Scientist: The target is Ribonuclease P protein component 2 from Ferroglobus, and the binder is a nanobody. Each chain is numbered sequentially.
Target sequence: MRSYERLTSSFKGKKRYIALEFIGDREISREEIYEKLKEQLLELYGEFGYADFRIIQFRDNKGIISVKLRDLEKTKNAITLISDVNGTKVVPVILGVSGTIRSCRRKYLGGD
Starting binder, the first incumbent: QVQLQESGGGLVQAGGSLRLSCAASRSIFNMILVNWYRQPPGMQRELVATIVQNGELFYADSVKGRFTISRDRARNTVYLQMNSLKPEDTGVYYCNAKELPPDTGRVEEYWGQGTQVTVSS

A model of the two together, with the target as the first chain:
Amino acid sequence: MRSYERLTSSFKGKKRYIALEFIGDREISREEIYEKLKEQLLELYGEFGYADFRIIQFRDNKGIISVKLRDLEKTKNAITLISDVNGTKVVPVILGVSGTIRSCRRKYLGGD
Amino acid sequence: QVQLQESGGGLVQAGGSLRLSCAASRSIFNMILVNWYRQPPGMQRELVATIVQNGELFYADSVKGRFTISRDRARNTVYLQMNSLKPEDTGVYYCNAKELPPDTGRVEEYWGQGTQVTVSS
Repeated sequence: MRSYERLTSSFKGKKRYIALEFIGDREISREEIYEKLKEQLLELYGEFGYADFRIIQFRDNKGIISVKLRDLEKTKNAITLISDVNGTKVVPVILGVSGTIRSCRRKYLGGD
Repeated sequence: QVQLQESGGGLVQAGGSLRLSCAASRSIFNMILVNWYRQPPGMQRELVATIVQNGELFYADSVKGRFTISRDRARNTVYLQMNSLKPEDTGVYYCNAKELPPDTGRVEEYWGQGTQVTVSS
């Protein structure tokens, strides 16, 4: 008779919140960032490039991306490799990562 | 509390050069990013150049190829070398930096008071 270790579903379901800023000389829309990040993940990871992420807020080239913990590192890597969005040069900066939206805003975006 | 102090502005003829300095009271190599902004007369402040902590650079299209941002650890200073200046480069130039200090764990943003650059035709 064998015993099995079970991974808890809470680890699979946990989310992280990435605060980020895109340095650039025009305002990039929420939709543009979403599509670019999808494209960058696929370009970087091919068939493993799916990540379940959502844009929580994005204004003035700063915002928060929600992502499942298991996808955190590849999503961060994809973000850091974004160099242009629809012909506009940008420089991505990850300001920090937190476990809640409130903490993310407080620590990295100057708000609660 | 970090202080940023700009210097090096002045009056220069078109085609000339200026070098702006931003001296910081704490290590500039610990800043997440350091920006130069400018505010032309009667206009909104606009981003000119950025140096990220990892050394990555950004330049606005209007200054690319003419301006160079750099930093000097020994002098704790960020520079903006401005060549081939044009009248449209006229404005107040501001140094701006963001830091994540370990003691607060929160992003802090600092602004200098600005230095005037006037480019005559």

Colleague: Structures and outcomes alike are computed, not measured: each effect we discuss rests on how a structure prediction model scores the interface.

Scientist: Trial 1 makes two replacements in CDR2, T50S and V52F. Is the pair bad news for binding?

Colleague: Yes, predicted binding suffers badly. In the incumbent, T50 packs against the target's I23 and V52 against its V93. With S50 and F52, the model no longer settles on a reliable placement, so there are no new contacts to read. Perhaps the larger phenylalanine crowds the strand, but the trial can't separate the two replacements.

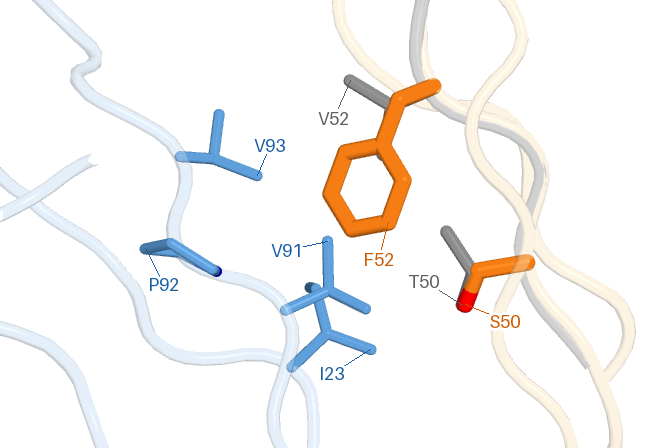
T50S and V52F laid onto the earlier pose, near target residues I23, V91, P92 and V93; old side chains are gray, new ones orange and the target's residues blue. Each close-up shows one of several predicted models, with close polar atoms joined by dashes; the discussion ignores those that don't recur across predictions.

Scientist: Trial 2 goes back to the incumbent and makes I32V in CDR1. Could it give the binder a tighter hold on the target?

Colleague: No, a much looser hold is predicted. I32 only grazes the target's V93 and L95, and with V32 the binding pose becomes uncertain. Valine is still greasy, just slightly smaller. Such light contacts don't explain so large a drop.

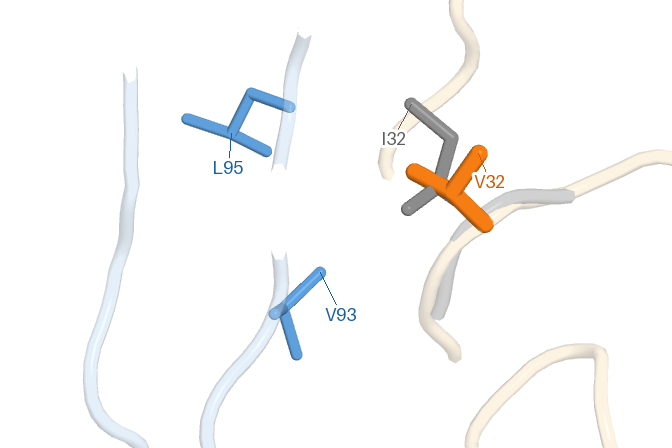
I32V laid onto the earlier pose, with target residues V93 and L95.

Scientist: Trial 3 is L57R, in CDR2 of the same incumbent. Would that be a gain or a loss for binding to the target?

Colleague: A loss, and a large one by prediction. L57 has only a marginal contact with the target's V91. R57 brings length and positive charge, and the pose is no longer dependable. The charge may be unwelcome beside a greasy strand, though the old contact is too slight to settle it.

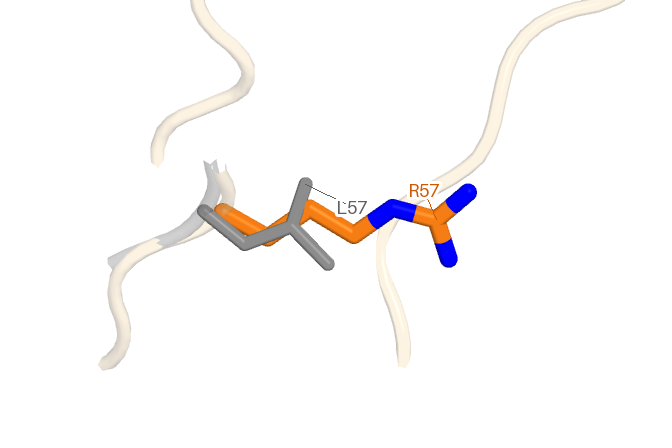
L57R laid onto the earlier pose, with no target residue close enough to be drawn.

Scientist: Trial 4 pairs F58L in CDR2 with R106Y in CDR3. Gain, loss or neutral?

Colleague: Loss, again a large predicted one. The incumbent's F58 covers a broad patch of the target: I23, G24, D25, K89 and V91. The binder's R106 lies along the target's R106 and K107, despite the like charge between the two arginines. Neither new side chain gets a trustworthy position. Leucine lacks phenylalanine's flat ring and may cover less of that patch, but the share due to R106Y is unknown.

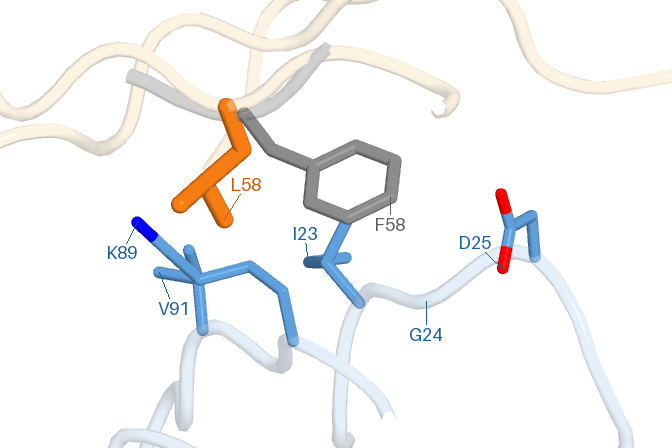
F58L laid onto the earlier pose, with target residues I23, G24, D25, K89 and V91.

Scientist: Trial 5 keeps F58 and makes E56I in CDR2 and R106E in CDR3. Does the pair make the binder stickier to the target?

Colleague: No, far less sticky, by prediction. E56 packs on the target's V91, and the binder's R106 on the target's R106 and K107. On paper, I56 suits a valine and E106 suits two positive residues. Yet the model finds no convincing pose, and the old contacts don't say which replacement does the harm.

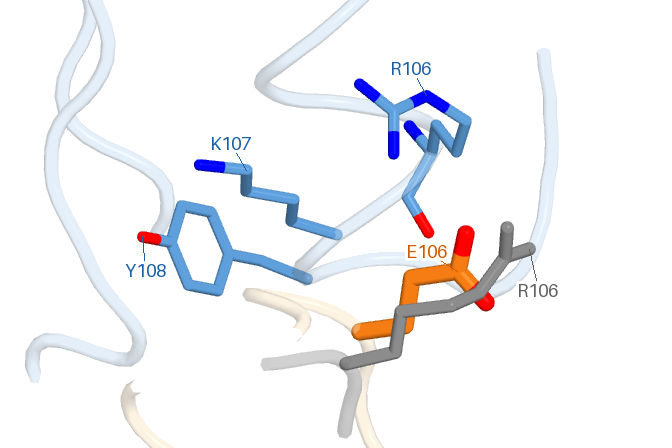
R106E laid onto the earlier pose, with target residues R106, K107 and Y108.

Scientist: Trial 6 returns to position 32 in CDR1 with I32T. Does it leave binding unchanged?

Colleague: No, predicted binding goes down sharply. The isoleucine's light touch on the target's V93 and L95 gives way to a smaller, more polar side chain, and confidence in the pose goes with it. Threonine's polarity may fit poorly beside those greasy residues, but I32V kept the greasy character and fell just as far down the ranking category, so polarity can't be the whole story.

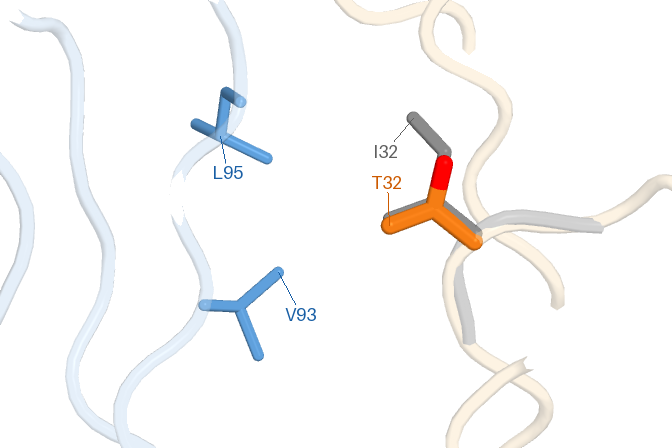
I32T laid onto the earlier pose, with target residues V93 and L95.

Scientist: Trial 7 changes two neighbors in CDR2, L57G and F58Y. Is that bad news for binding?

Colleague: Yes, a large predicted loss. Y58 keeps an aromatic ring where F58 packs on the target's I23, G24, D25, K89 and V91, while G57 removes a side chain that scarcely meets V91. The pose is lost all the same. Glycine may loosen the loop, or tyrosine's added hydroxyl may sit badly; the pair doesn't tell us which.

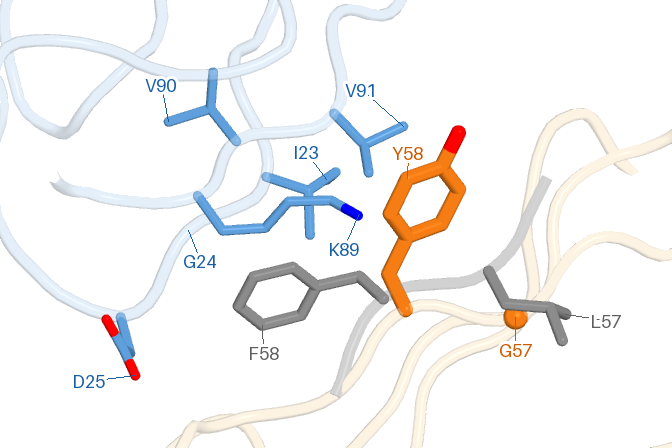
L57G and F58Y laid onto the earlier pose, with target residues I23, G24, D25, K89, V90 and V91.

Scientist: Trial 8 is V52R, alone in CDR2. Could it tighten the hold on the target?

Colleague: No, the expected hold is far looser. V52 packs on the target's V93, one greasy side chain against another. R52 is long and charged, and the model can't place the complex with confidence. The likely reason is that arginine gives that valine a poor partner.

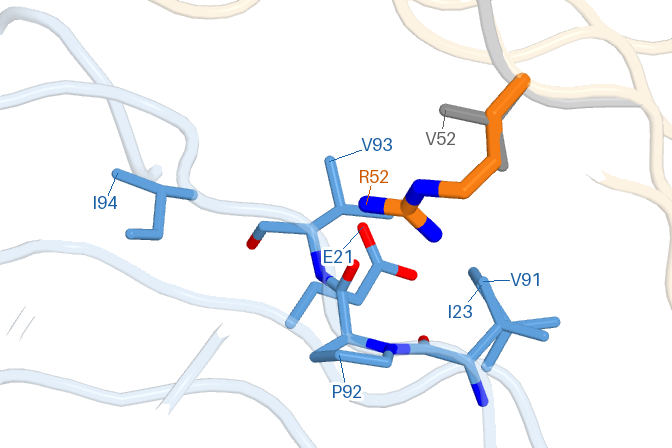
V52R laid onto the earlier pose, with target residues E21, I23, V91, P92, V93 and I94.

Scientist: Trial 9 takes R106E in CDR3 by itself. Gain or loss for binding to the target?

Colleague: A loss, predicted to be large even without E56I. So R106E is enough to do the damage, and E56I remains unjudged. Charge alone would favor glutamate beside the target's R106 and K107. The shorter side chain may give up packing that the binder's arginine provides, but the contacts don't prove it.

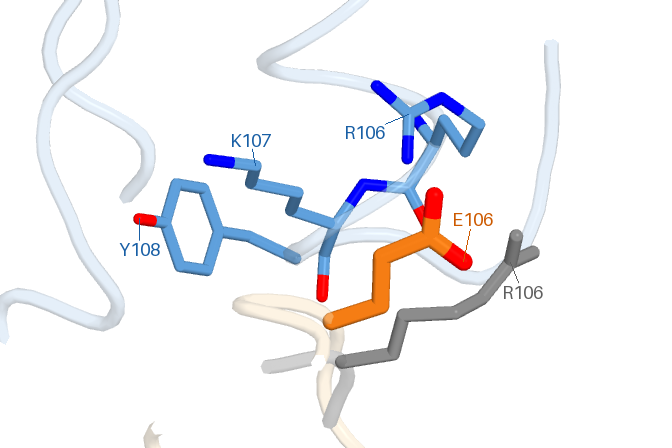
R106E on its own, laid onto the earlier pose, with target residues R106, K107 and Y108.

Scientist: Trial 10 isolates position 58 in CDR2 with F58I. How would you label it: gain, loss or neutral?

Colleague: Loss, and a large one in the predictions. Isoleucine is greasy but has no ring, and the pose that rests F58 on the target's I23, G24, D25, K89 and V91 is no longer credible. That suggests greasiness alone doesn't replace the broad aromatic face.

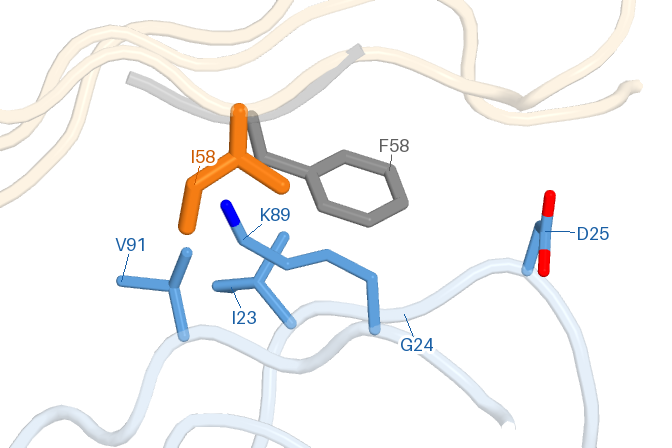
F58I laid onto the earlier pose, with target residues I23, G24, D25, K89 and V91.

Scientist: Trial 11 combines I32L in CDR1 with L100R in CDR3. Does that make the binder stickier to the target?

Colleague: Yes, plainly stickier by prediction, and this variant becomes the incumbent. L32 still only brushes the target's L95. L100 packed on the target's Y108; R100 keeps that packing and adds a hydrogen bond from its side chain to the backbone of L95. The new polar contact may well help, though the two replacements aren't separated.

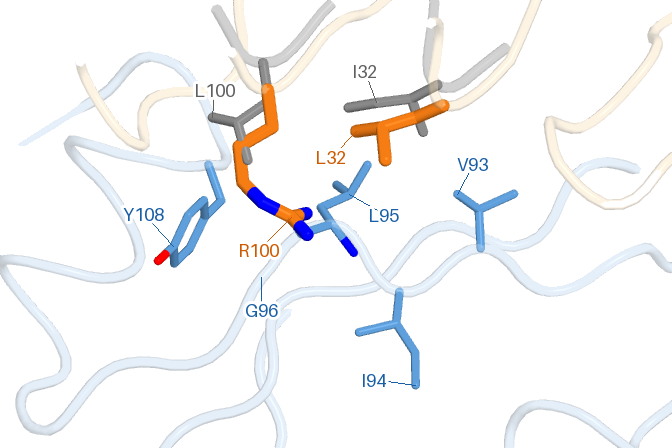
I32L and L100R, with target residues V93, I94, L95, G96 and Y108.

Scientist: From that new incumbent, trial 12 makes T104S in CDR3. Does it leave binding unchanged?

Colleague: No, predicted binding goes down, plainly but less drastically than in the earlier losses. Neither T104 nor S104 has a lasting contact with the target, so contacts don't explain it. An effect on the loop's own shape is possible, no more.

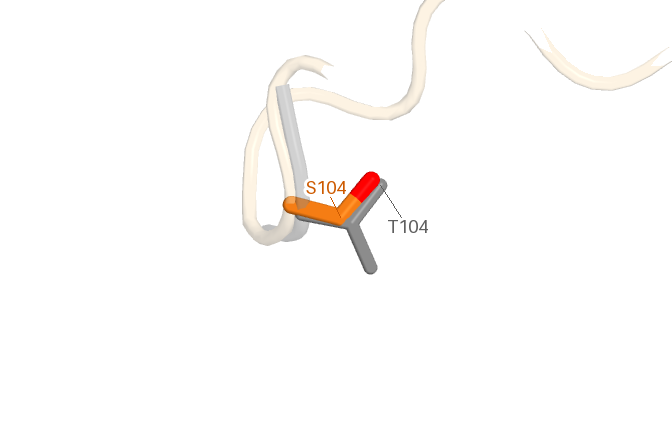
T104S, with no target residue close enough to be drawn.

Scientist: Trial 13 moves one position along CDR3, with G105D. Is it bad news for binding?

Colleague: No, good news: a plain predicted gain, and D105 is carried forward in the next incumbent. G105 has only slight contact with the target's K107 and Y108. D105 forms a salt bridge with K107, and it both hydrogen-bonds to and packs on Y108. A negative charge beside a lysine is the likely benefit.

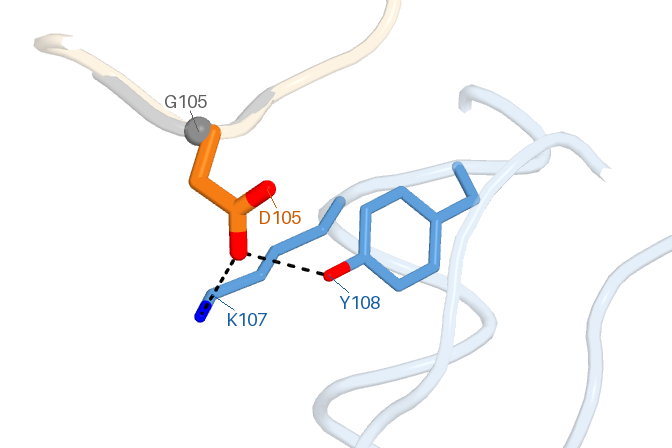
G105D, with target residues K107 and Y108.

Scientist: Trial 14 tests F58V in CDR2 of this improved incumbent. Could it give a tighter hold on the target?

Colleague: No, a far looser one is predicted. F58 still covers the target's I23, G24, D25, K89 and V91, and V58 leaves no reliable pose. Valine is smaller and ringless, so it probably can't fill the same space. The CDR3 improvements don't rescue it.

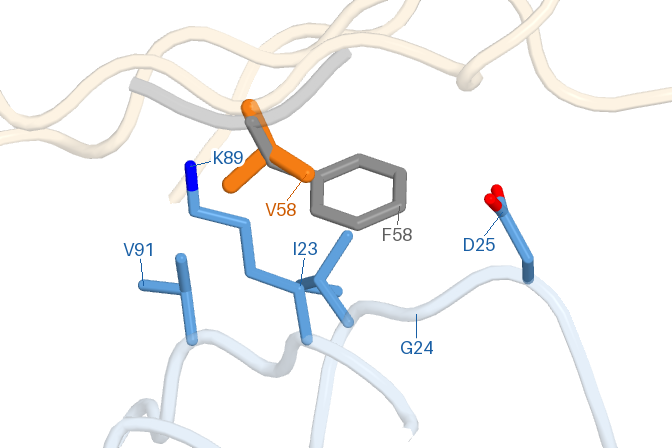
F58V, with target residues I23, G24, D25, K89 and V91.

Scientist: Trial 15 pairs L33Y in CDR1 with K98H in CDR3. A gain or a loss for binding to the target?

Colleague: A loss, and a large one by prediction, even though Y33 looks busier. L33 packs on the target's V93; Y33 also packs on E21 and I23 and hydrogen-bonds to E21. But K98 had a salt bridge with E21, and H98 has no steady contact at all. The binder's R106 also loses its hydrogen bond to the backbone of the target's R106. Losing the charge pair may outweigh what tyrosine adds, but the replacements came together.

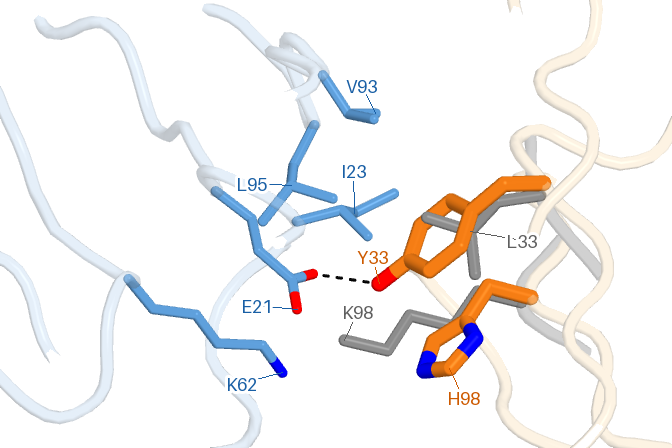
L33Y and K98H, with target residues E21, I23, K62, V93 and L95.

Scientist: Trial 16 is V107I in CDR3. Gain, loss or neutral?

Colleague: Loss, a large predicted one. I107 keeps everything V107 had: packing on the target's L95 and Y108, and the backbone pairing with K107. The change shows in its neighbors. R100 and D105 stop packing on Y108, and D105 loses its hydrogen bond there, gaining only packing on K107. The slightly bulkier isoleucine may push them out of place.

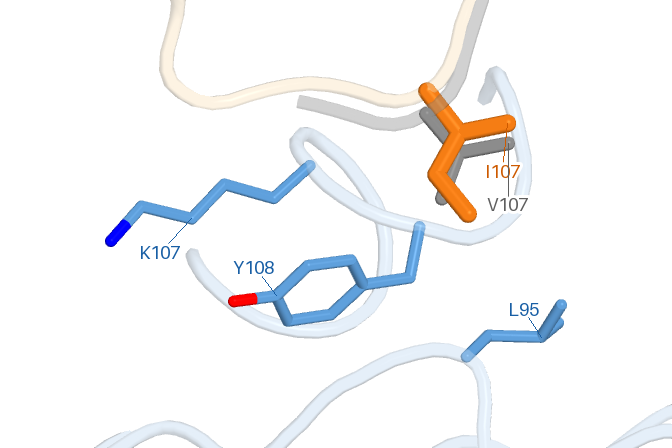
V107I, with target residues L95, K107 and Y108.

Scientist: Trial 17 joins F58K in CDR2 with K98R in CDR3. Does it make the binder stickier to the target?

Colleague: No, much less sticky, by prediction. K58 gives up the ring that rests on the target's I23, G24, D25, K89 and V91, and its charge would sit near K89 as well as D25. R98 keeps the positive charge that K98 offers E21, yet the pose is no longer dependable. Losing the aromatic is a plausible cause, but K98R isn't cleared.

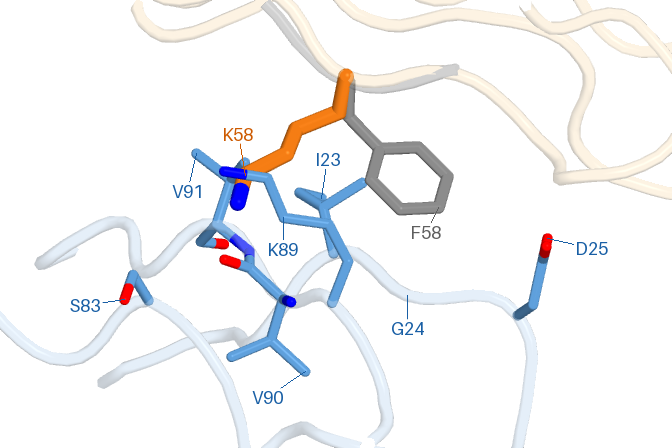
F58K laid onto the earlier pose, with target residues I23, G24, D25, S83, K89, V90 and V91.

Scientist: So which design ends up best?

Colleague: The incumbent from trial 13, carrying I32L, L100R and G105D. It is predicted to be far better than the start, with a confident interface.
Final binder: QVQLQESGGGLVQAGGSLRLSCAASRSIFNMLLVNWYRQPPGMQRELVATIVQNGELFYADSVKGRFTISRDRARNTVYLQMNSLKPEDTGVYYCNAKERPPDTDRVEEYWGQGTQVTVSS

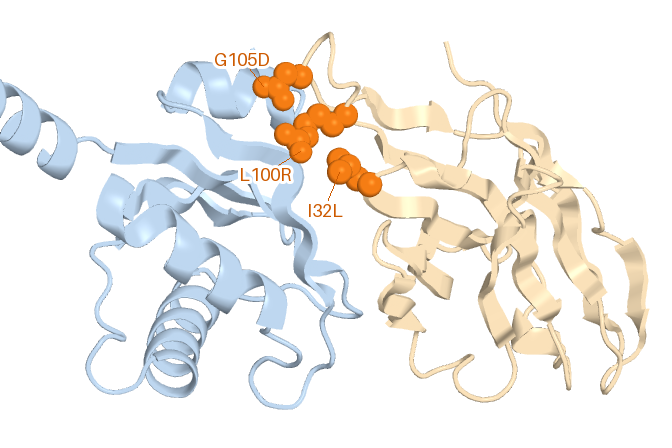
The whole final complex, with the target pale blue, the binder pale orange and the side chains that differ from the start shown as orange spheres.

Scientist: What does this target want from a binder?

Colleague: The predictions favor a greasy center with well-placed charges around it.

At 58, keep phenylalanine over the target's I23, G24, D25, K89 and V91. Isoleucine and valine each fail alone; leucine, tyrosine and lysine fail only in pairs, so their verdicts are less certain. At 52, keep a modest greasy residue against V93: arginine fails alone, phenylalanine alongside T50S. Avoid arginine at 57.

At 32, valine and threonine fail, while leucine appears in a gain shared with L100R. That pair favors arginine at 100, reaching the backbone of L95.

In CDR3, aspartate at 105 suits K107 and Y108, and is the one gain credited to a single replacement. Keep arginine at 106, since glutamate fails despite its attractive charge, and valine at 107, where even isoleucine disturbs the neighbors. Threonine at 104 is also favored, for reasons the contacts don't show. Lysine at 98 pairs with E21 and seems worth keeping, though it was only ever changed alongside another residue. The same doubt covers L33, T50 and E56.